# Mutations in a nanobody designed against a Weissella STAS-like domain-containing protein

The target was a STAS-like domain-containing protein from Weissella.

Target sequence: MKEQVIKLFEILGKEKGLDQHDGEIIHEIIATNIKNQTKSIVDFSGLSVIPSFFINHAIGQLYSEYSSNTLNDYVSFDVDTLTPTQIKQIKIAMSIARTQLSSEELDADER

Starting nanobody, numbered sequentially rather than by an antibody scheme: EVQLVESGGGVVQPGGSLRLSCVASRISIGSNVMAWYRQTPGNQRDWLATITRRDRTYYADSVKGRFTVSRDNAKNTVYLQMNSLRPEDTALYYCRDLVTNYWGQGTLVTVSS

Predicted structure:
Amino acid sequence: MKEQVIKLFEILGKEKGLDQHDGEIIHEIIATNIKNQTKSIVDFSGLSVIPSFFINHAIGQLYSEYSSNTLNDYVSFDVDTLTPTQIKQIKIAMSIARTQLSSEELDADER
Amino acid sequence: EVQLVESGGGVVQPGGSLRLSCVASRISIGSNVMAWYRQTPGNQRDWLATITRRDRTYYADSVKGRFTVSRDNAKNTVYLQMNSLRPEDTALYYCRDLVTNYWGQGTLVTVSS
């Protein structure tokens, strides 16, 4: 499987102050990689602050388009570029996004 | 091998306009996410604008309202229209394919009186 390292600081040119539009850019790169059967490995080096709304727009919104199995295959985080606290925060944000979208889908579908 | 070739740089007076072109080979820009960056000596490359495969566009605050990214898939070309140019826009301008991570060699823009 082809892989691309997505270096957020290099792409966005910011160590902090990431906003939702920054997240949308990263979302589009990852979505394009999925279409091209390329795994995205997200590298957080150079970032001092990683807001939850940035993660939600970059990664969380992918759950509205792709299954968890697809995202597990095609998206990973380079944990060596994150502090243990950041890892926890990102895992919680991803778990909430996955659960919220699944609950909404179940509520829309009959039992 | 993928190649990205920028052109259209030059010398322009403050308040002037330039249109940069980035011609791609061996990839289809319509299937990729393309971006423009610029670099001044001794600094890292600064992100300016991105265009997605669905023609969504995003801009850095420093250029929003003055620069417009667009593309022509038939010519396999991405453009950066630069208006209301300022001396601080003087830089080497690069296009980049964010999916394949290829860069062009750059085109120089000089804004001076």

Binding was never measured; all structures and outcomes described here are computational predictions.

## Round 1: S28->T and R56->K

With S28->T and R56->K in the binder, predicted binding improved. Position 28 in CDR1 made no stable contact, and position 56 in CDR2 merely went from grazing target E28 to grazing E24. The benefit may have been indirect, since binder R54 gained a salt bridge to target E28. Both mutations were kept.

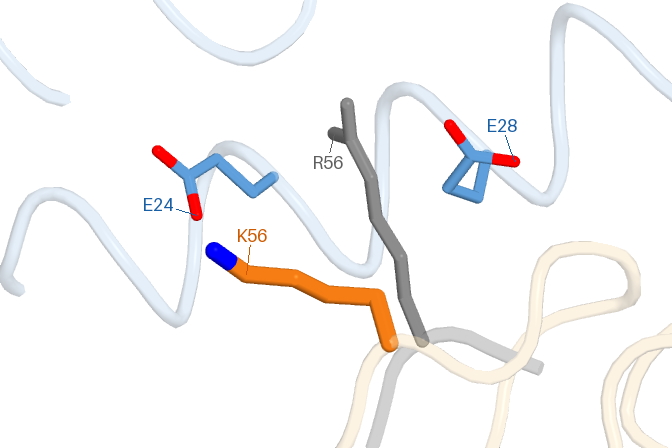
R56->K near target E24 and E28, with the old side chain gray, the new one orange and target residues blue. Each close-up shows one of several predicted models, with close polar atoms joined by dashes; only those that persist from model to model count as bonds in the text.

## Round 2: S31->D, T52->S and V99->N

The S31->D, T52->S and V99->N variant was predicted to perform far better than the parent. In CDR3, N99 lost valine's backbone hydrogen bond to target Q4 but still lay against T32, and hydrogen-bonded to target N33 and the I29 backbone. Binder D31 made only glancing contacts, and S52 stayed against target E28. The amide's new bonds plausibly contributed, though no mutation was isolated. All three were carried forward.

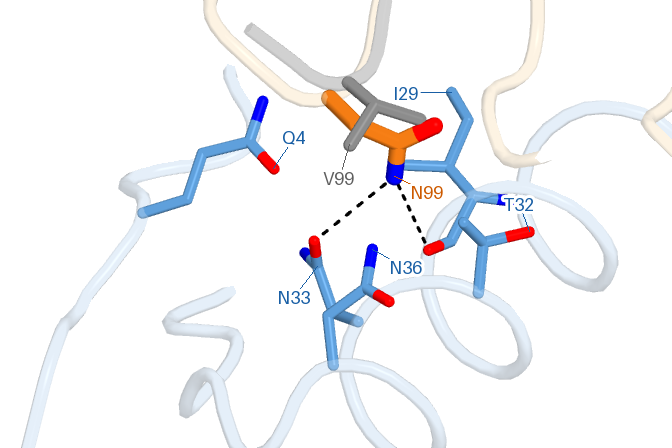
V99->N with target Q4, I29, T32, N33 and N36.

## Round 3: R53->K and N101->S

Introducing R53->K and N101->S gave a large decline in predicted binding. Binder R53 had hydrogen-bonded to target T32 and rested against T32 and K35; the shorter lysine kept only the unfavorable positive charge near K35. Binder position 101 lost faint contacts with target Q4 and V5. The parent was retained.

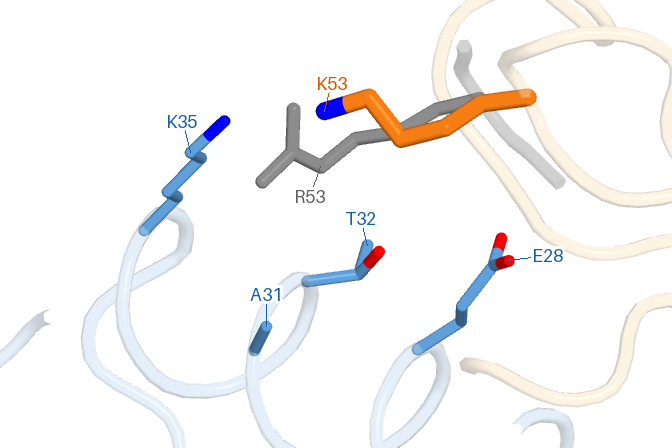
R53->K with target E28, A31, T32 and K35.

## Round 4: N32->Y and T100->L

With N32->Y and T100->L, modelled binding went up. Local contacts did not explain this: binder position 32 still only brushed target T32 and N36, and position 100 had no lasting partner. Elsewhere, binder R54 added a salt bridge to target E65. This variant became the parent.

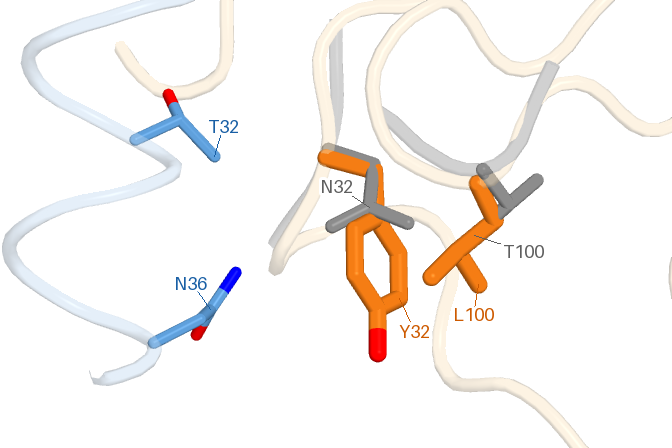
N32->Y and T100->L with target T32 and N36.

## Round 5: Y59->W and R96->S

The Y59->W and R96->S form performed worse than the parent in the prediction and was dropped. Short, neutral serine could not replace the salt bridge from CDR3 R96 to target E10, the likelier cost. Binder position 59 lost only a marginal contact with target H21.

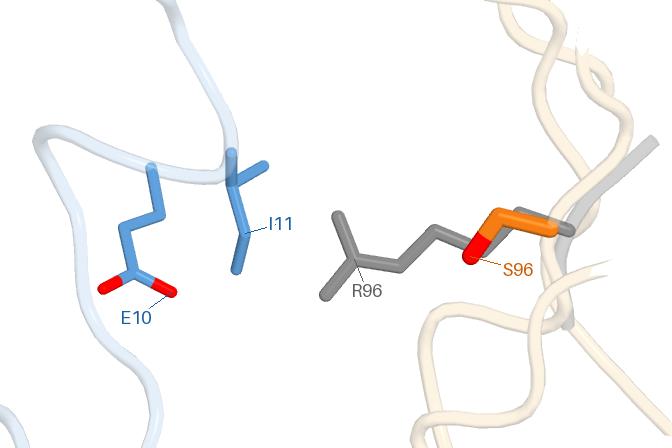
R96->S with target E10 and I11.

## Round 6: R54->G, R96->G and L98->I

Bearing R54->G, R96->G and L98->I, the binder was expected to bind far less strongly and was discarded. It could not be placed reliably on the target. The glycines removed the arginines that had paired with target E28, E65 and E10, probably a heavy loss, while isoleucine altered the branching beside target I29.

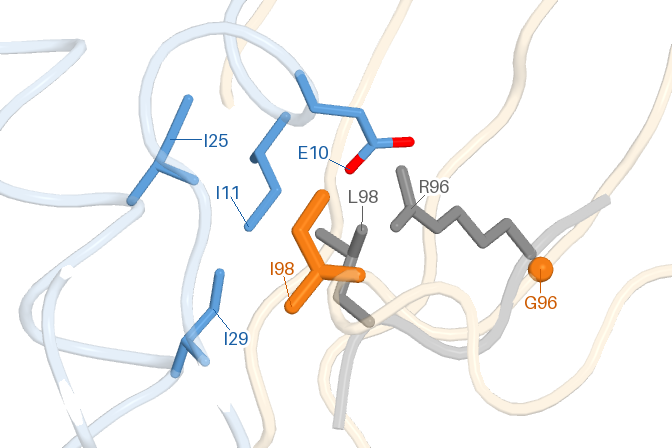
L98->I and R96->G, overlaid on the parent's pose, with target E10, I11, I25 and I29.

## Round 7: R96->N and L98->F

With R96->N and L98->F, predicted binding worsened sharply, and the parent stood. No dependable pose emerged. Asparagine lacked the charge to pair with target E10, and phenylalanine may have fitted poorly where leucine had met target I29.

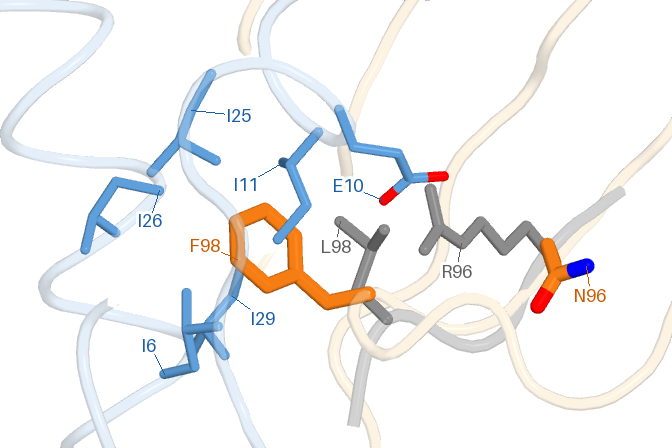
L98->F and R96->N, overlaid on the parent's pose, with target residues including E10, I11 and I29.

## Round 8: R96->Y and N101->V

The R96->Y and N101->V variant was computed to perform far worse than the parent. Tyrosine found no stable partner in place of the salt bridge to target E10. Binder V101 grazed target Q4 and binder R53 settled against target T32, apparently without compensating. Neither mutation was kept.

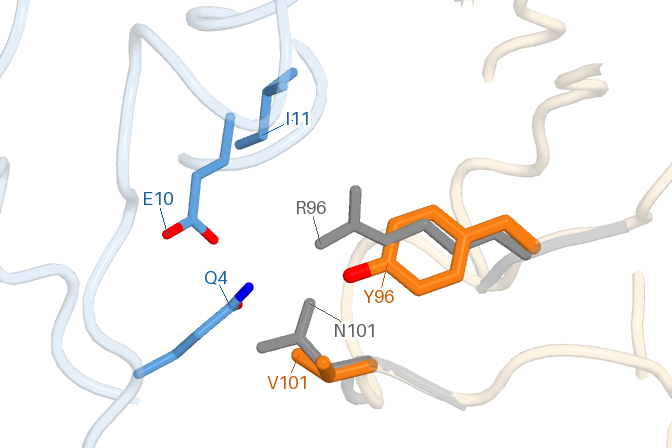
R96->Y and N101->V with target Q4, E10 and I11.

## Round 9: V33->P and Y58->F

Introducing V33->P and Y58->F produced a steep decline in modelled binding, and both were rejected. F58 preserved tyrosine's packing against target H21, E24 and I25, but P33 met target T32 instead of E28 and I29. Binder R54 lost its salt bridges, while R53 left target K35 to pair with E28. Proline may have reshaped CDR1 and disturbed its neighbors.

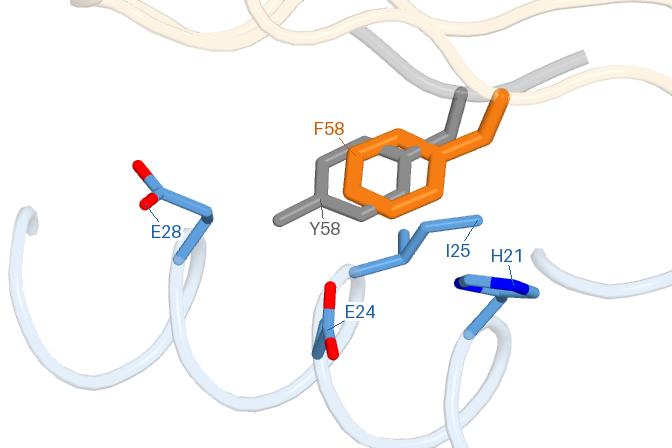
Y58->F with target H21, E24, I25 and E28.

## Round 10: Y32->N and R53->W

With Y32->N and R53->W, predicted binding went down, leaving the parent in place. The contacts offered no clear reason. Binder N32 hydrogen-bonded to target N36, W53 hydrogen-bonded to target T32 while lying against T32 and K35, and binder D31 gained a backbone hydrogen bond to K35.

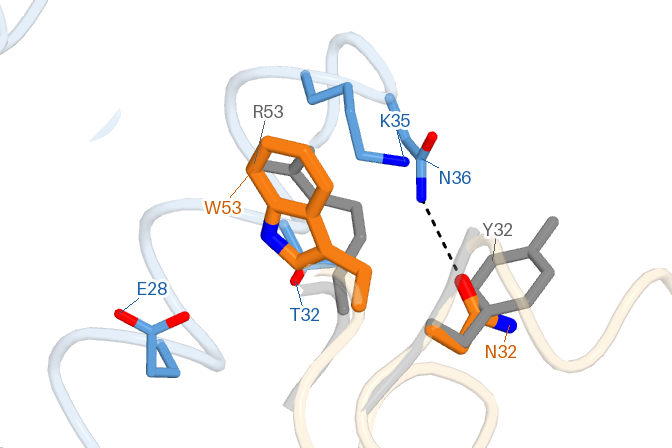
R53->W and Y32->N with target E28, T32, K35 and N36.

## Round 11: Y32->N and S52->A

The Y32->N and S52->A form was predicted to perform about on a par with the parent and was not adopted. Alanine still sat against target E28, suggesting that the serine hydroxyl was dispensable. Binder R53 left target K35 and took over R54's salt bridges to target E28 and E65, while binder D31 paired with K35.

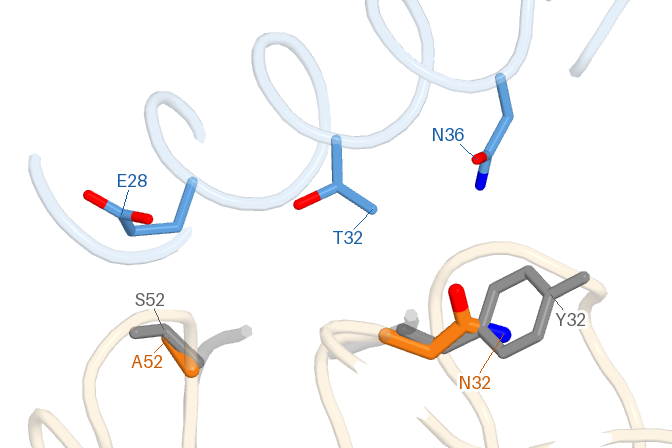
S52->A and Y32->N with target E28, T32 and N36.

## Round 12: L98->F and N101->S

Bearing L98->F and N101->S, the binder was expected to bind much more weakly, and its placement was uncertain. Binder N101 had no steady partner in the parent, so the bulkier ring at position 98, near target I29, was the more probable cause. Both were dropped.

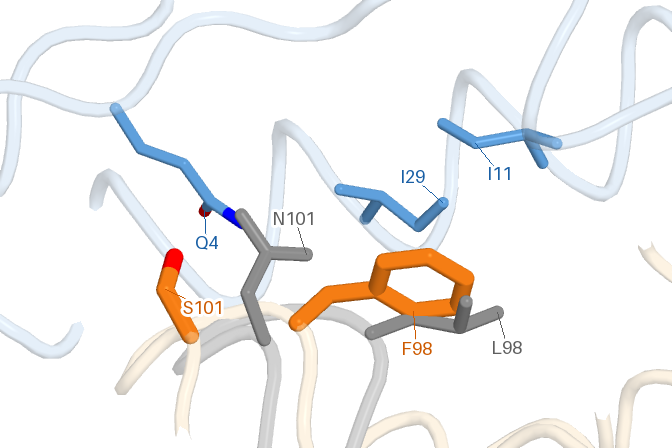
L98->F and N101->S with target Q4, I11 and I29.

## Round 13: Y58->W and L98->W

With Y58->W and L98->W, computed binding worsened greatly, and the parent remained. Both indoles spread further, W58 additionally reaching target E28 and W98 covering target I11, I25 and I29. However, the backbone hydrogen bond to target Q4 disappeared, perhaps because the added bulk displaced CDR3.

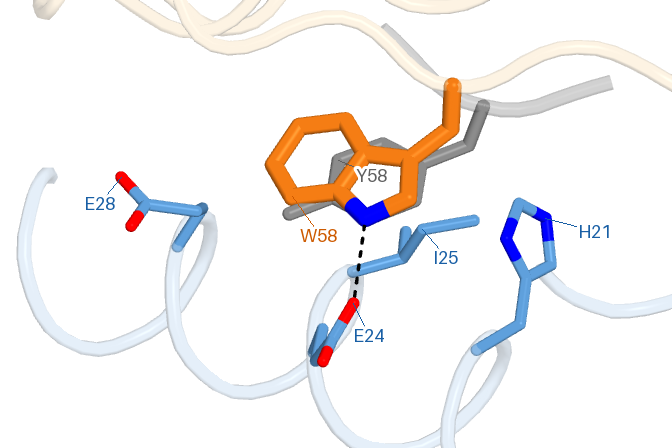
Y58->W with target H21, E24, I25 and E28.

## Round 14: Y58->F and N99->G

The Y58->F and N99->G variant performed far worse than the parent in the prediction and was set aside. No reliable pose was found. Glycine removed the side chain that had engaged target I29, T32 and N33, a plausible cause, although the lost tyrosine hydroxyl may also have mattered.

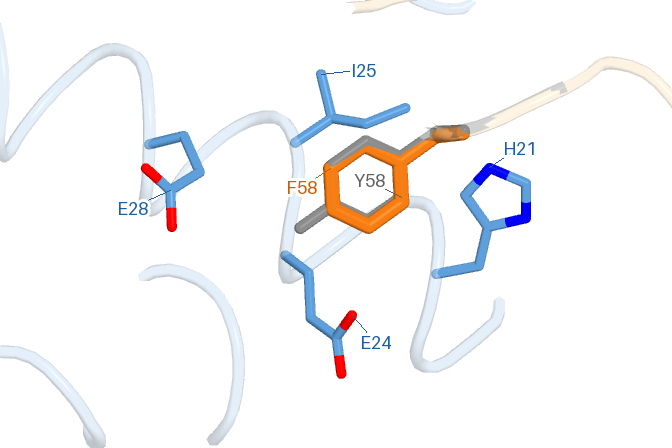
Y58->F, overlaid on the parent's pose, with target H21, E24, I25 and E28.

## Round 15: Y32->Q, R54->P and Y58->N

Introducing Y32->Q, R54->P and Y58->N brought a large fall in predicted binding. Proline gave up the salt bridges to target E28 and E65, and N58 only skimmed target H21, E24 and I25; either loss could have been responsible. Binder Q32 stayed peripheral, and K56 gained packing against target E28. None was kept.

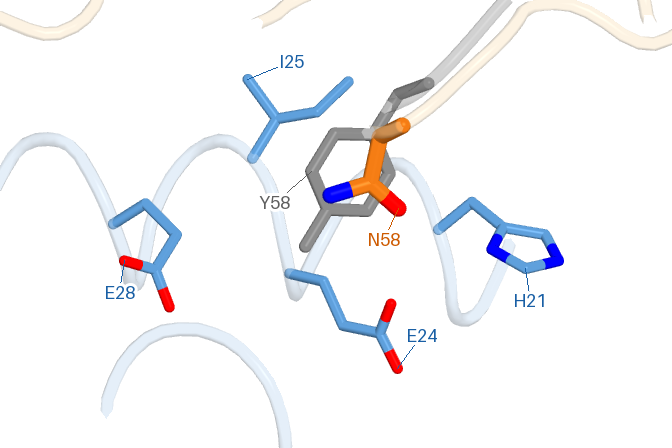
Y58->N with target H21, E24, I25 and E28.

## Round 16: D31->L and L98->S

With D31->L and L98->S, modelled binding dropped steeply, and the variant was discarded. Its pose was unresolved. Small, polar serine was probably a poor partner for target I29, and changing binder D31 may have disturbed its backbone hydrogen bond to target N36.

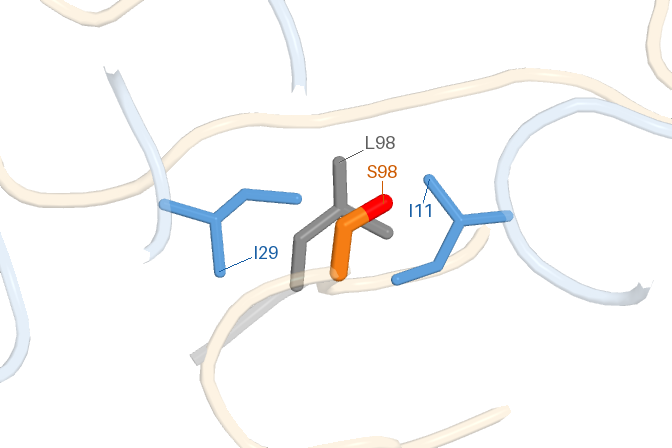
L98->S with target I11 and I29.

## Round 17: S52->T, R54->I and Y58->W

The S52->T, R54->I and Y58->W form was predicted to perform worse than the parent, which was retained. Binder T52 remained against target E28, and W58 kept its packing and added a hydrogen bond to target E24. Isoleucine's inability to form salt bridges with target E28 and E65 probably outweighed that gain.

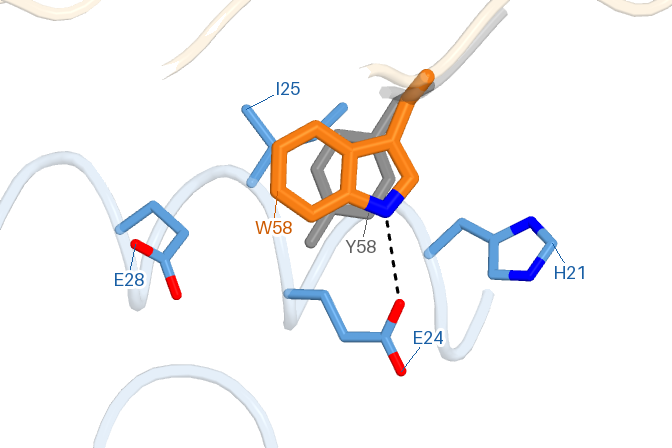
Y58->W with target H21, E24, I25 and E28.

## Round 18: T50->D, Y58->F and N101->E

Bearing T50->D, Y58->F and N101->E, the binder was expected to bind far less strongly and was rejected. Without a trustworthy pose, the cause was unclear. Binder T50 had lightly touched target I25, so aspartate may have put a charge against a hydrophobic spot on an already acidic helix.

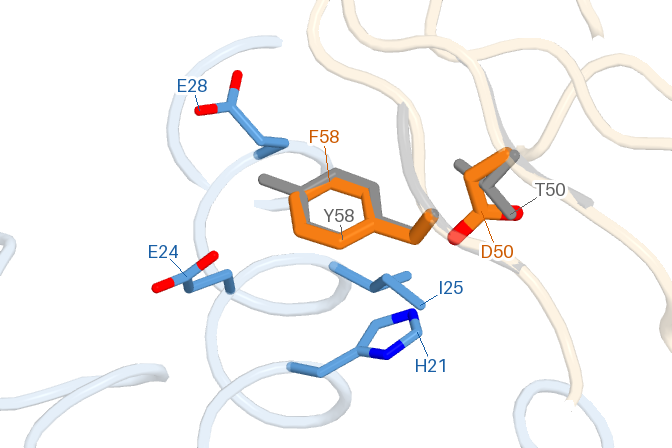
Y58->F and T50->D, overlaid on the parent's pose, with target H21, E24, I25 and E28.

## The final design and what the predictions favor

The best design came from round 4 and carried S28->T, S31->D, N32->Y, T52->S, R56->K, V99->N and T100->L. It was predicted to bind far better than the start, with a confidently modelled interface.

Final sequence: EVQLVESGGGVVQPGGSLRLSCVASRITIGDYVMAWYRQTPGNQRDWLATISRRDKTYYADSVKGRFTVSRDNAKNTVYLQMNSLRPEDTALYYCRDLNLNYWGQGTLVTVSS

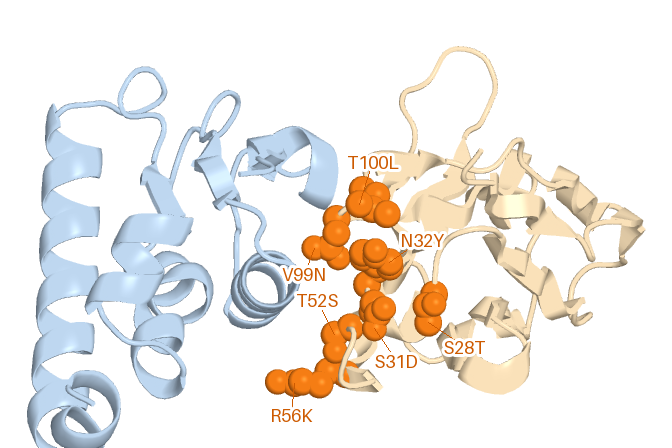
The final complex, with the target pale blue, the binder pale orange and side chains differing from the start as orange spheres.

On this mostly helical site, the predictions favored positive charge facing the target's glutamates: binder R96 for E10, and a CDR2 arginine, here R54, for E28 and E65. They also favored leucine at binder position 98 against target I29, with a backbone hydrogen bond to Q4; asparagine at 99 bonding to target N33 and the I29 backbone; and tyrosine at 58 across target H21, E24 and I25.

Binder V33 and a small residue at 52 lay against target E28, while binder R53 and D31 met target K35 and N36, respectively. Framework Y37 and W47, never varied, contacted the target's I11 backbone and I25.

The predictions disfavored variants that removed the salt-bridging arginines, replaced binder R53, Y58 or L98, or brought proline or glycine into the contacting loops, and extra contacts from larger aromatics did not ensure a gain. Because mutations always came in combination, these single-position preferences remain inferences.